The surface that this antibody Fv covered on a Tissierellia thioredoxin ran from a helical patch, across loops with exposed hydrophobic side chains, to a strand carrying both acidic and basic residues.

The target sequence: MKVVENISENTLLFFKTNSCAICDSMIEKLFTELKDIDIDLKIVQIEEEPALKGKYLVFTAPTLLYLKNGNEIFRESGFFDFPKIIHILENELQLN

The starting Fv: VH: QVQLVQSGAEVKKPGSSVKVSCKASGGTKGRPLLSWVRQAPGQGLEWMGGILNPPGNTNYAQKFQGRVTITADESTSTAYMELSSLRSEDTAVYYCARMGSIDEDDDDDDFENQFIWGQGTTVTVSS VL: QSALTQPASVSASPGQSITISCTGTSSGFVNFEFVSWYQQHPGKAPKLLIFDDNKQSSGVSHRFSGSKSGNTASLTISGLQAEDEADYYCSSHFGDRVLVFGTGTKVTVL

Computed backbone of the complex, before any changes:
């Protein structure tokens, strides 16, 4: 999993705020749980990119969403179901 | 301009179901989060559930889990809320609403991202 | 149940300022973020005043302002007018798009 600045063909977006106390620990958990998944991660600081909050209708932090070719495949907010996330990602990325 | 137009008032007997519709006039653009909120006489606002469509993901308040079903039909720009096993405590005004952040980007400052409420649907449950 | 507590009522004279608090629980896993405020007159649908903690909805008087610090959000109404007599609700999203409304505050203009 690699941190990127731009949204690509397969991108995870992690939305955070300055006041989100659990966001940094959730990013660490994301790297741990998805260590074997080869995918781009964009970390969105909402205060720096507020247009993305509006575009993707993000109402809470932390929020994780997966874009495949610009289409949202899933999102999770607050608590992340990593077994479900991994299953979806493995299915969508089988051709790497 | 986008407006949310709800179906008319209903009188129901206990134990029956009600299905309220909510149509977006002027179409819908993007991915609205549509919520259903009710208000019993003299009471506050109570969220029942919502739908993010597409892809059609629903979420329900725990209080209504098992009794409420929320659906959407993209071809008609209409959402539905069905509440089953009605009782007198379900007498309320039922609202649909677009619940989201208003985007400050000029490209997305149209009404499709604004918080918009339907006119409300009065449901009366009486014997 | 509801994680957002408001005072039941607030009253003041015309021209005064009032502040309505909305307090979220500190025991939640999700931060208390992106608070909205609604005004509701009797028999009418709620009207959005403030979104994203402190941003005014289009067409809303600058007499209405929002702020947030920690788990407490505040709506301030300055220059109180007779038409401000209404019920006021805060709201926020928790977890996976769970919307919660505050308990509501009746504002009385004396």
């Amino acid at each position: 999993m690699k941190v990127v600045e731009n949204i690509s063909e397969n991108t995870l977006l992690f939305f955070k705020t300055n006041s989100c106390a659990i966001c940094d620990s959730m990013i660490e958990k994301l790297f741990t749980e998805l260590k074997d998944i080869d995918i781009d991660l964009k970390i969105v600081q909402i205060e720096e990119e507020p247009a993305l909050k509006g575009k993707y209708l993000v109402f809470t932090a932390p929020t994780l969403l997966y874009l495949k070719n610009g289409n949202e495949i899933f999102r999770e907010s607050g608590f992340f179901d990593f077994p479900k996330i991994i299953h979806i990602l493995e299915n969508e990325l089988q051709l790497n | 301009q986008v407006q949310l137009v709800q179906s008319g008032a209903e009188v129901k007997k206990p134990g029956s179901s009600v299905k309220v519709s909510c149509k977006a006039s002027g179409g819908t653009k993007g991915r609205p989060l549509l919520s259903w909120v009710r208000q019993a006489p003299g009471q506050g606002l109570e969220w029942m559930g919502g739908i993010l469509n597409p892809p059609g993901n629903t979420n329900y308040a725990q209080k209504f889990q098992g009794r409420v079903t929320i659906t959407a039909d993209e071809s008609t720009s209409t959402a539905y809320m069905e509440l089953s096993s009605l009782r007198s405590e379900d007498t309320a005004v039922y609202y649909c609403a677009r619940m989201g952040s208003i985007d400050e980007d000029d490209d997305d400052d149209d009404f499709e991202n604004q918080f918009i409420w339907g006119q409300g649907t009065t449901v009366t449950v009486s014997s | 149940q509801s994680a957002l507590t408001q005072p039941a009522s607030v009253s003041a004279s015309p021209g005064q300022s009032i502040t309505i608090s909305c307090t979220g629980t500190s025991s939640g896993f999700v931060n208390f973020e992106f608070v909205s405020w609604y005004q509701q007159h009797p028999g009418k649908a709620p009207k959005l005043l403030i979104f994203d903690d402190n941003k005014q909805s289009s067409g809303v008087s600058h007499r209405f302002s929002g702020s947030k610090s920690g788990n407490t959000a505040s709506l301030t109404i300055s220059g109180l007018q007779a038409e401000d007599e209404a019920d006021y609700y805060c709201s926020s999203h928790f977890g996976d798009r769970v919307l919660v409304f505050g308990t509501g505050t009746k504002v009385t203009v004396l």

Numbering is sequential along each chain, and binder residues are labelled heavy-chain or light-chain. Every structure here was computed, and every gain, loss or tie is an estimate rather than a measurement.

At the start, heavy-chain Leu33 and light-chain Phe34 and His93 gathered around target Phe59. Light-chain Glu33 hydrogen-bonded to target Thr17 and Ser19, while salt bridges joined heavy-chain Arg31 to target Glu72 and light-chain Asp52 to target Lys53. Each candidate was built from, and compared with, the incumbent, the best design so far.

The first candidate, light-chain Asp96→Pro, scored below the starting design. The aspartate had only grazed target Ser77, yet with proline the binder could not be placed reliably. Proline may have restricted the loop's backbone unfavorably.

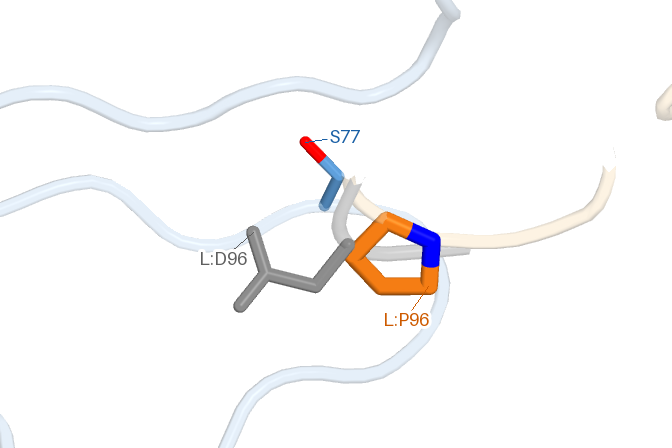
Light-chain Asp96→Pro beside target Ser77, with the old side chain gray, the new one orange and target residues blue. Only one of the repeated predictions is pictured each time, with dashes for its possible hydrogen bonds; only those that persist from model to model count as bonds in the text.

Heavy-chain Leu52→Ile with light-chain Phe94→Pro left predicted binding about the same. The isoleucine traded a faint contact with target Leu57 for packing on Phe59, and the proline, like the phenylalanine, just reached target Thr60. The pose shifted, and a salt bridge to target Arg75 replaced the one to Glu72, perhaps an even exchange.

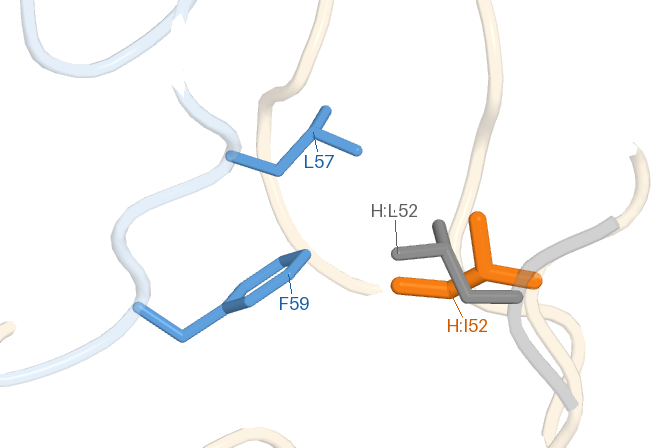
Heavy-chain Leu52→Ile with target Leu57 and Phe59, the old binder overlaid on the new pose.

Light-chain Asp96→Gln was predicted to impair binding severely. The light touch on target Ser77 gave way to an uncertain pose, leaving no dependable contacts to explain the size of the drop.

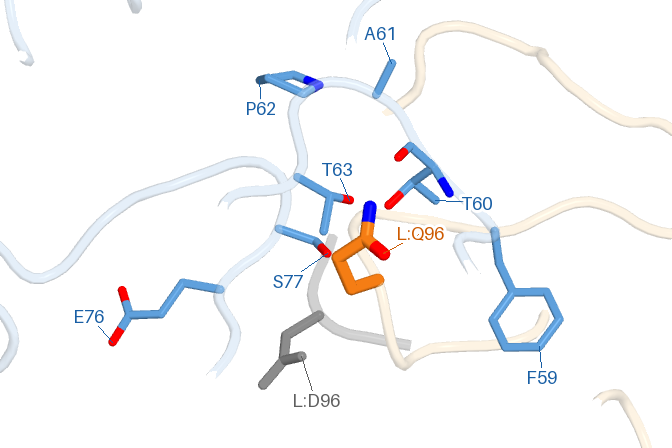
Light-chain Asp96→Gln, laid onto the earlier pose, near target Phe59, Thr60 and Ser77.

A candidate combining heavy-chain Arg31→Gln and Gly100→Arg scored level with the incumbent. The glutamine merely brushed target Leu57, giving up both the salt bridge to Glu72 and the like-charge encounter with Arg75, changes that may have cancelled. The new arginine found no stable partner.

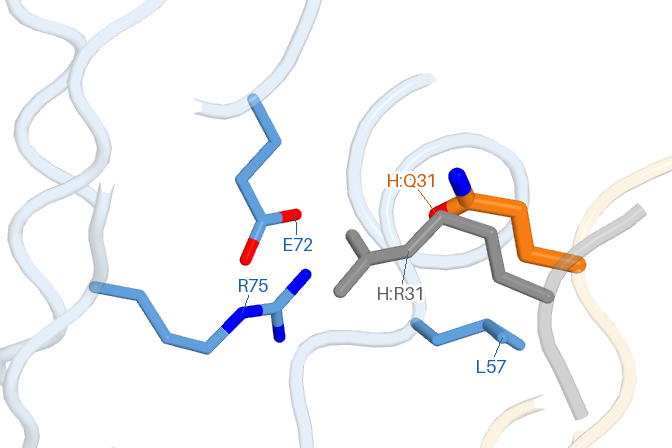
Heavy-chain Arg31→Gln with target Leu57, Glu72 and Arg75.

With heavy-chain Pro32→Tyr and Asn113→Leu, the Fv was predicted to bind much more tightly, and it became the incumbent. The tyrosine just reached target Leu57, where proline had made no lasting contact. The leucine rested on target Gly54, whereas asparagine had only skimmed Leu57. Heavy-chain Arg31 also settled against target Tyr56 and Leu57, and heavy-chain Leu52 against that same leucine. Glycine leaves a helix surface open to a nonpolar side chain, which may have helped, but neither mutation was tested alone.

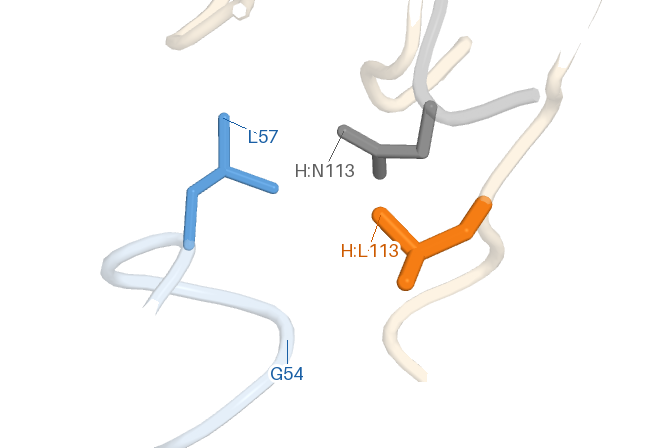
Heavy-chain Asn113→Leu with target Gly54 and Leu57.

Heavy-chain Phe111→Trp, together with light-chain Phe29→Val and Lys55→Tyr, made little predicted difference. The tryptophan added target Ala51 to an existing contact with Gly54, and the valine kept target Phe79 while exchanging Gly78 for Ile22. The tyrosine stayed at the fringe of target Pro50. Light-chain Glu33 lost its packing against target Thr17.

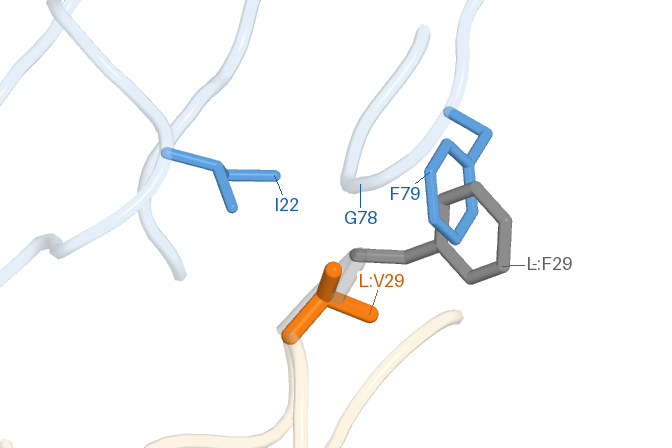
Light-chain Phe29→Val with target Ile22, Gly78 and Phe79.

Pairing heavy-chain Leu33→Arg and Phe111→Leu produced a tie. The arginine retained target Phe59 and gained packing and a backbone hydrogen bond at Leu57, but brought its positive charge near Arg75. The new leucine covered target Gly54 and Lys55. Repulsion, and heavy-chain Leu52 leaving target Leu57, may have offset the gains.

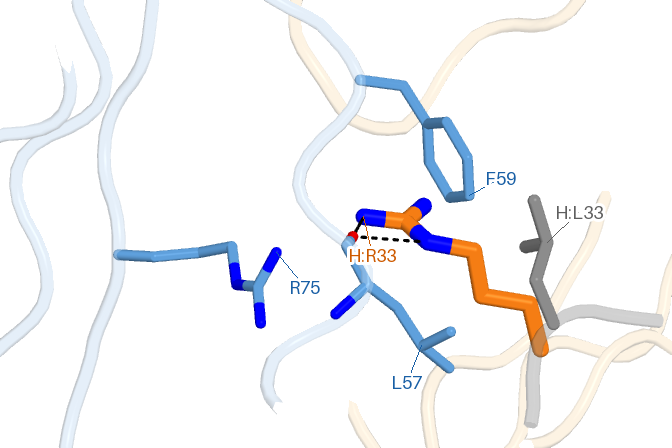
Heavy-chain Leu33→Arg with target Leu57, Phe59 and Arg75.

The candidate carrying light-chain Glu33→Thr and Lys55→Leu was predicted to bind more weakly. The threonine lay against target Thr60, abandoning the hydrogen bonds to Thr17 and Ser19, and the leucine lost a marginal contact with target Pro50. In the shifted pose, light-chain Phe32 gained a backbone hydrogen bond to target Ala61, but light-chain Phe29 left target Phe79. Threonine was plausibly too short to replace glutamate, although its effect was not isolated.

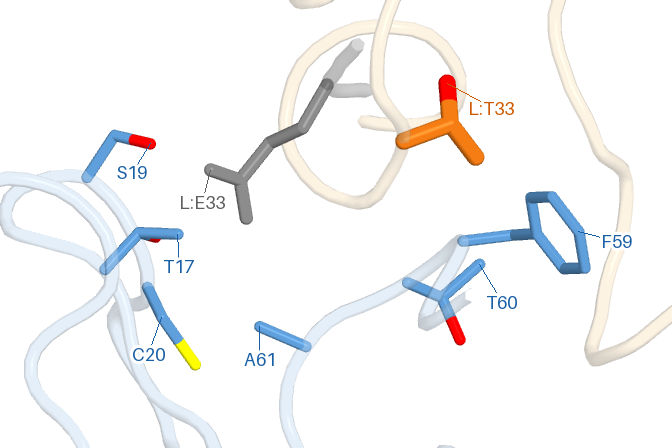
Light-chain Glu33→Thr near target Thr17, Ser19 and Thr60.

Light-chain Gly28→Asp scored on a par with the incumbent. The glycine had grazed target Ile22, and the aspartate held no steady contact. Light-chain Phe29 again came off target Phe79, suggesting that this contact was dispensable.

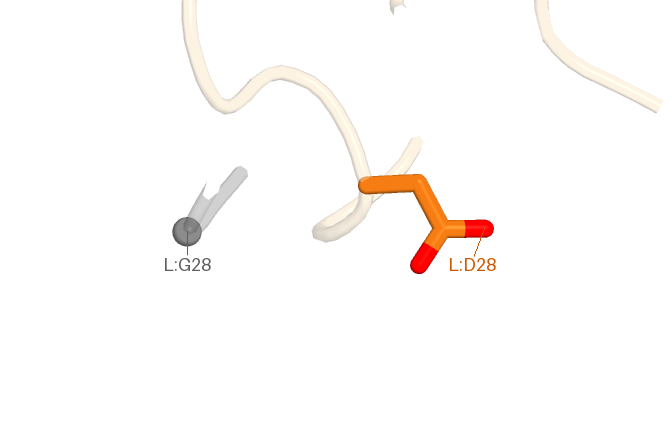
Light-chain Gly28→Asp, the old binder overlaid on the new pose, with no target residue near enough to draw.

Heavy-chain Arg31→Tyr plus light-chain Phe29→Leu and His93→Trp had a neutral predicted effect. The tyrosine kept target Tyr56 and Leu57 and replaced the Glu72 salt bridge with packing and a hydrogen bond. It lost a bond to the backbone of target Lys55 but removed the like charge near Arg75. The leucine made no lasting contact, and the tryptophan took over the packing on target Phe59.

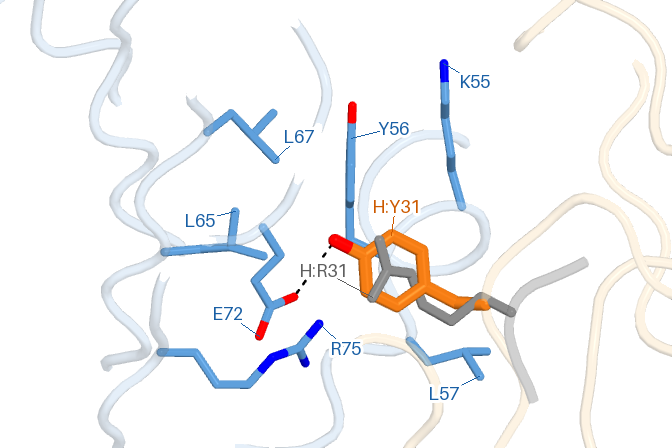
Heavy-chain Arg31→Tyr among target Lys55, Tyr56, Leu57, Glu72 and Arg75.

Light-chain Asp96→Asn was predicted to improve binding and was carried forward. Both residues only brushed target Ser77, so the contacts did not explain the gain. Since the longer, equally neutral glutamine had fared badly, this loop may have benefited from losing the charge only while keeping aspartate's size and shape.

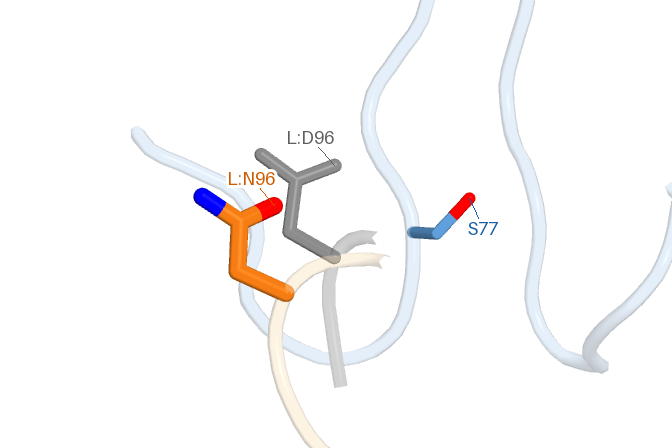
Light-chain Asp96→Asn beside target Ser77.

After heavy-chain Pro55→Ile, predicted binding was essentially unchanged. The proline had touched target Glu72, and the isoleucine extended along the strand to Ile73 and Phe74. Possibly offsetting this, heavy-chain Arg31 and Leu52 lost their packing on target Glu72 and Leu57, respectively.

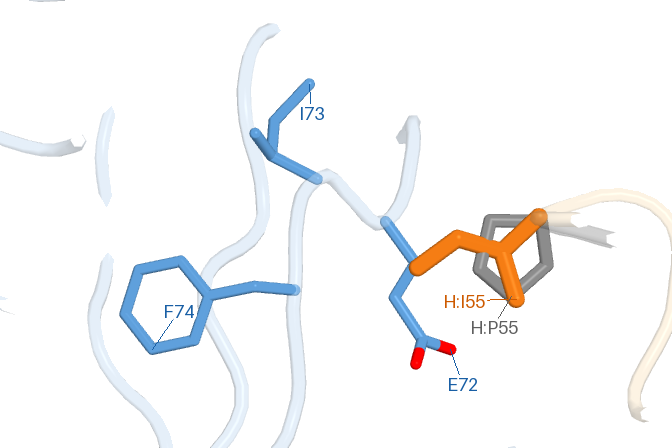
Heavy-chain Pro55→Ile along target Glu72, Ile73 and Phe74.

Heavy-chain Gly100→Glu and Phe111→Tyr together scored above the incumbent and replaced it. The glutamate just reached target Leu57, where glycine had no steady contact. The tyrosine ring stayed on target Gly54 and moved from Ala51 to Pro50, and the residue gained a hydrogen bond to Lys53. Heavy-chain Ser101 also met target Gly54, while light-chain Gly95 and Asn96 formed hydrogen bonds with target Thr60 and Ser77. A ring with a polar tip may suit this helix, as tryptophan and leucine had brought no gain, but all three were tested alongside other mutations.

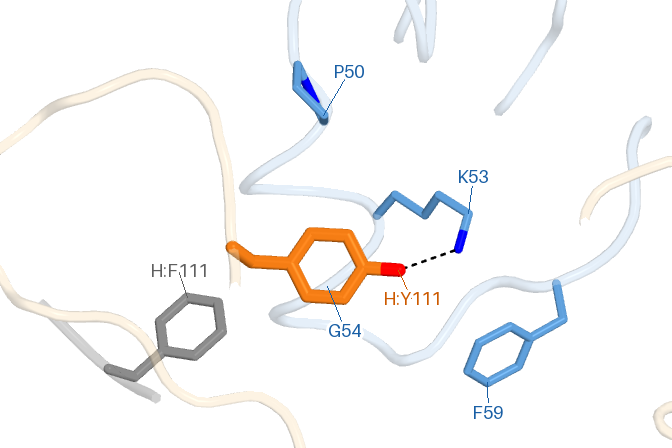
Heavy-chain Phe111→Tyr with target Pro50, Lys53, Gly54 and Phe59, the old binder overlaid on the new pose.

Combining heavy-chain Pro55→Leu with light-chain Asn31→Ser and Phe34→Leu gave a candidate that scored far below the incumbent. The phenylalanine had spanned target Thr17, Ile46, Lys53 and Phe59, but its replacement reached only Lys53. The serine kept a faint contact with target Ala61 and lost those with Ser19 through Ala21. Hydrogen bonds to target Thr17 and Thr60 and packing on Phe79 also disappeared, though heavy-chain Leu55 added target Phe74. Losing the broad aromatic ring is a likely cause, but it was not tested separately.

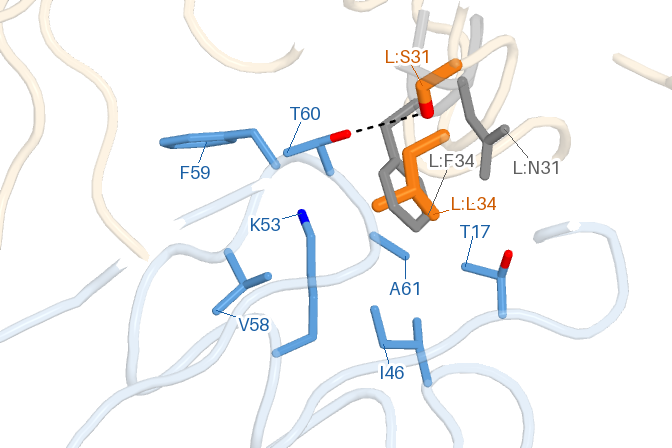
Light-chain Phe34→Leu and Asn31→Ser near target Thr17, Ile46, Lys53, Phe59 and Ala61.

Heavy-chain Pro55→Ile with light-chain His93→Trp roughly matched the incumbent. The isoleucine added target Phe74 to Glu72, and the tryptophan sat on target Phe59 as histidine had. A hydrogen bond to the backbone of target Lys55 appeared, while one to Ser77 and the packing on Phe79 were lost. The extra bulk seemed only to redistribute contacts.

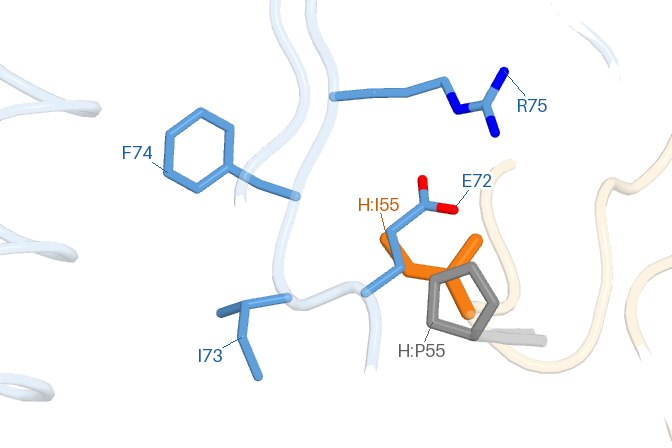
Heavy-chain Pro55→Ile with target Glu72, Ile73, Phe74 and Arg75.

Heavy-chain Leu52→Tyr, Pro55→Phe and Asp110→Ser were jointly predicted to impair binding. Where leucine had leaned on target Arg75, tyrosine hydrogen-bonded to both Glu72 and Arg75. The phenylalanine remained on target Glu72, and the serine at the edge of Pro50 and Ala51. Light-chain Arg97 gained packing on target Arg75, but light-chain Gly95 and Asn96 lost their hydrogen bonds to target Thr60 and Ser77, which may have outweighed the additions.

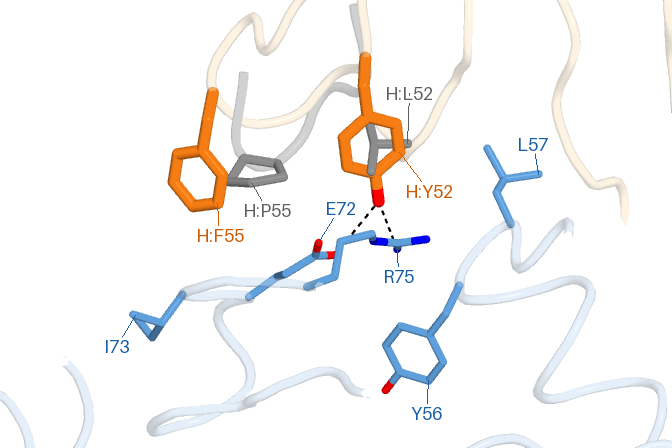
Heavy-chain Leu52→Tyr and Pro55→Phe near target Leu57, Glu72 and Arg75.

With heavy-chain Asn57→Gln and Asp109→Asn and light-chain Gly95→Ala, the binder was predicted to bind more tightly, and all three mutations were kept. The longer glutamine hydrogen-bonded to the backbone of target Arg75, where asparagine had found no partner. The alanine exchanged glycine's bond to target Thr60 for nonpolar contact with Phe79. Heavy-chain Asn109 still only skimmed target Pro50 and Ala51. Elsewhere, hydrogen bonds formed to the backbones of target Gly54 and Lys55, and the charge of light-chain Arg97 no longer crowded target Arg75. Light-chain Asn96 lost its side-chain bond to target Ser77. No single mutation could be credited.

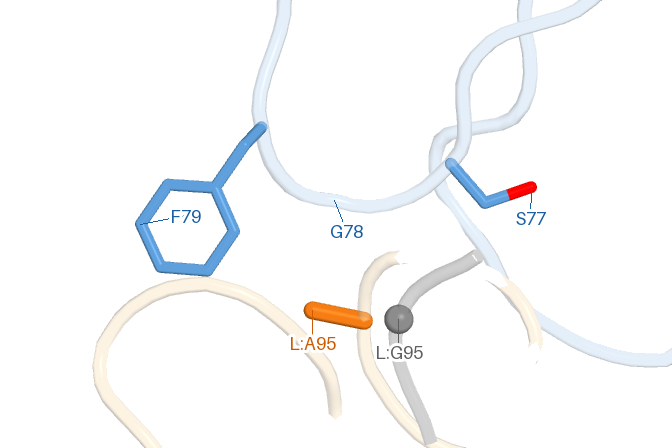
Light-chain Gly95→Ala with target Ser77, Gly78 and Phe79.

Light-chain Asn96→Tyr scored below the new incumbent. The asparagine had shared a backbone-to-backbone hydrogen bond with target Ser77. The tyrosine instead bonded through its backbone to target Thr60 and spread over Ala61, Pro62 and Ser77 through Phe79. Despite further packing gained on target Leu57 and Lys53, heavy-chain Pro55 left target Ile73 and heavy-chain Leu113 left target Phe59. Accommodating the large ring may have cost more than its contacts returned.

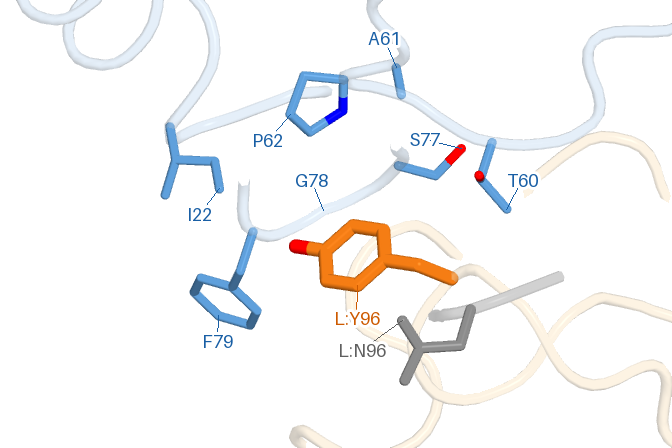
Light-chain Asn96→Tyr near target Thr60, Pro62, Ser77 and Phe79, the old binder overlaid on the new pose.

The best design overall scored far above the start, with a confidently predicted interface. It carried heavy-chain Pro32→Tyr, Asn57→Gln, Gly100→Glu, Asp109→Asn, Phe111→Tyr and Asn113→Leu, along with light-chain Gly95→Ala and Asp96→Asn.

Its sequence: VH: QVQLVQSGAEVKKPGSSVKVSCKASGGTKGRYLLSWVRQAPGQGLEWMGGILNPPGQTNYAQKFQGRVTITADESTSTAYMELSSLRSEDTAVYYCARMESIDEDDDDNDYELQFIWGQGTTVTVSS VL: QSALTQPASVSASPGQSITISCTGTSSGFVNFEFVSWYQQHPGKAPKLLIFDDNKQSSGVSHRFSGSKSGNTASLTISGLQAEDEADYYCSSHFANRVLVFGTGTKVTVL

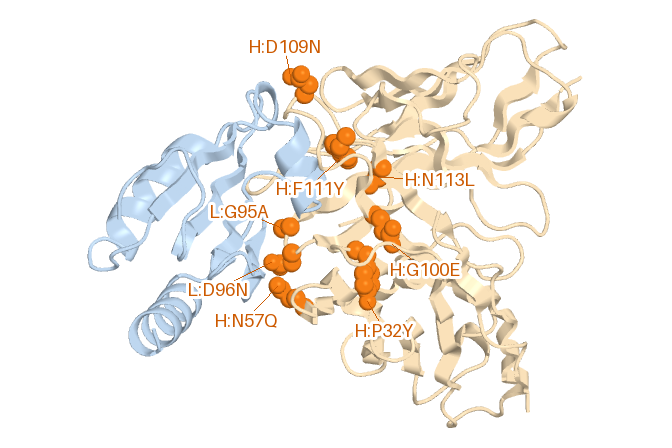
The whole final complex, with the target pale blue, the binder pale orange and side chains that differ from the start as orange spheres.

For this target, the predictions favored a largely hydrophobic collar around its Phe59, supplied by heavy-chain Met99 and Leu113 and light-chain Phe34 and His93. On the target helix, they favored heavy-chain Tyr111 covering Gly54, with that tyrosine and light-chain Asp52 as polar partners for target Lys53. Light-chain Glu33 had the reach to bond with target Thr17 and Ser19. Along the strand, the preferred design bonded to the backbones of target Arg75 and Ser77 through heavy-chain Gln57 and a compact, neutral light-chain Asn96, with a small light-chain Ala95 against target Phe79. Of the mutations kept, only that asparagine was shown to help alone.

The predictions argued against proline, glutamine or tyrosine at light-chain position 96 and, less directly, against shrinking light-chain Glu33 or Phe34. Extra bulk at heavy-chain position 55 or light-chain position 93 never accompanied a gain, and added contacts often brought no predicted benefit when existing ones were lost to make room.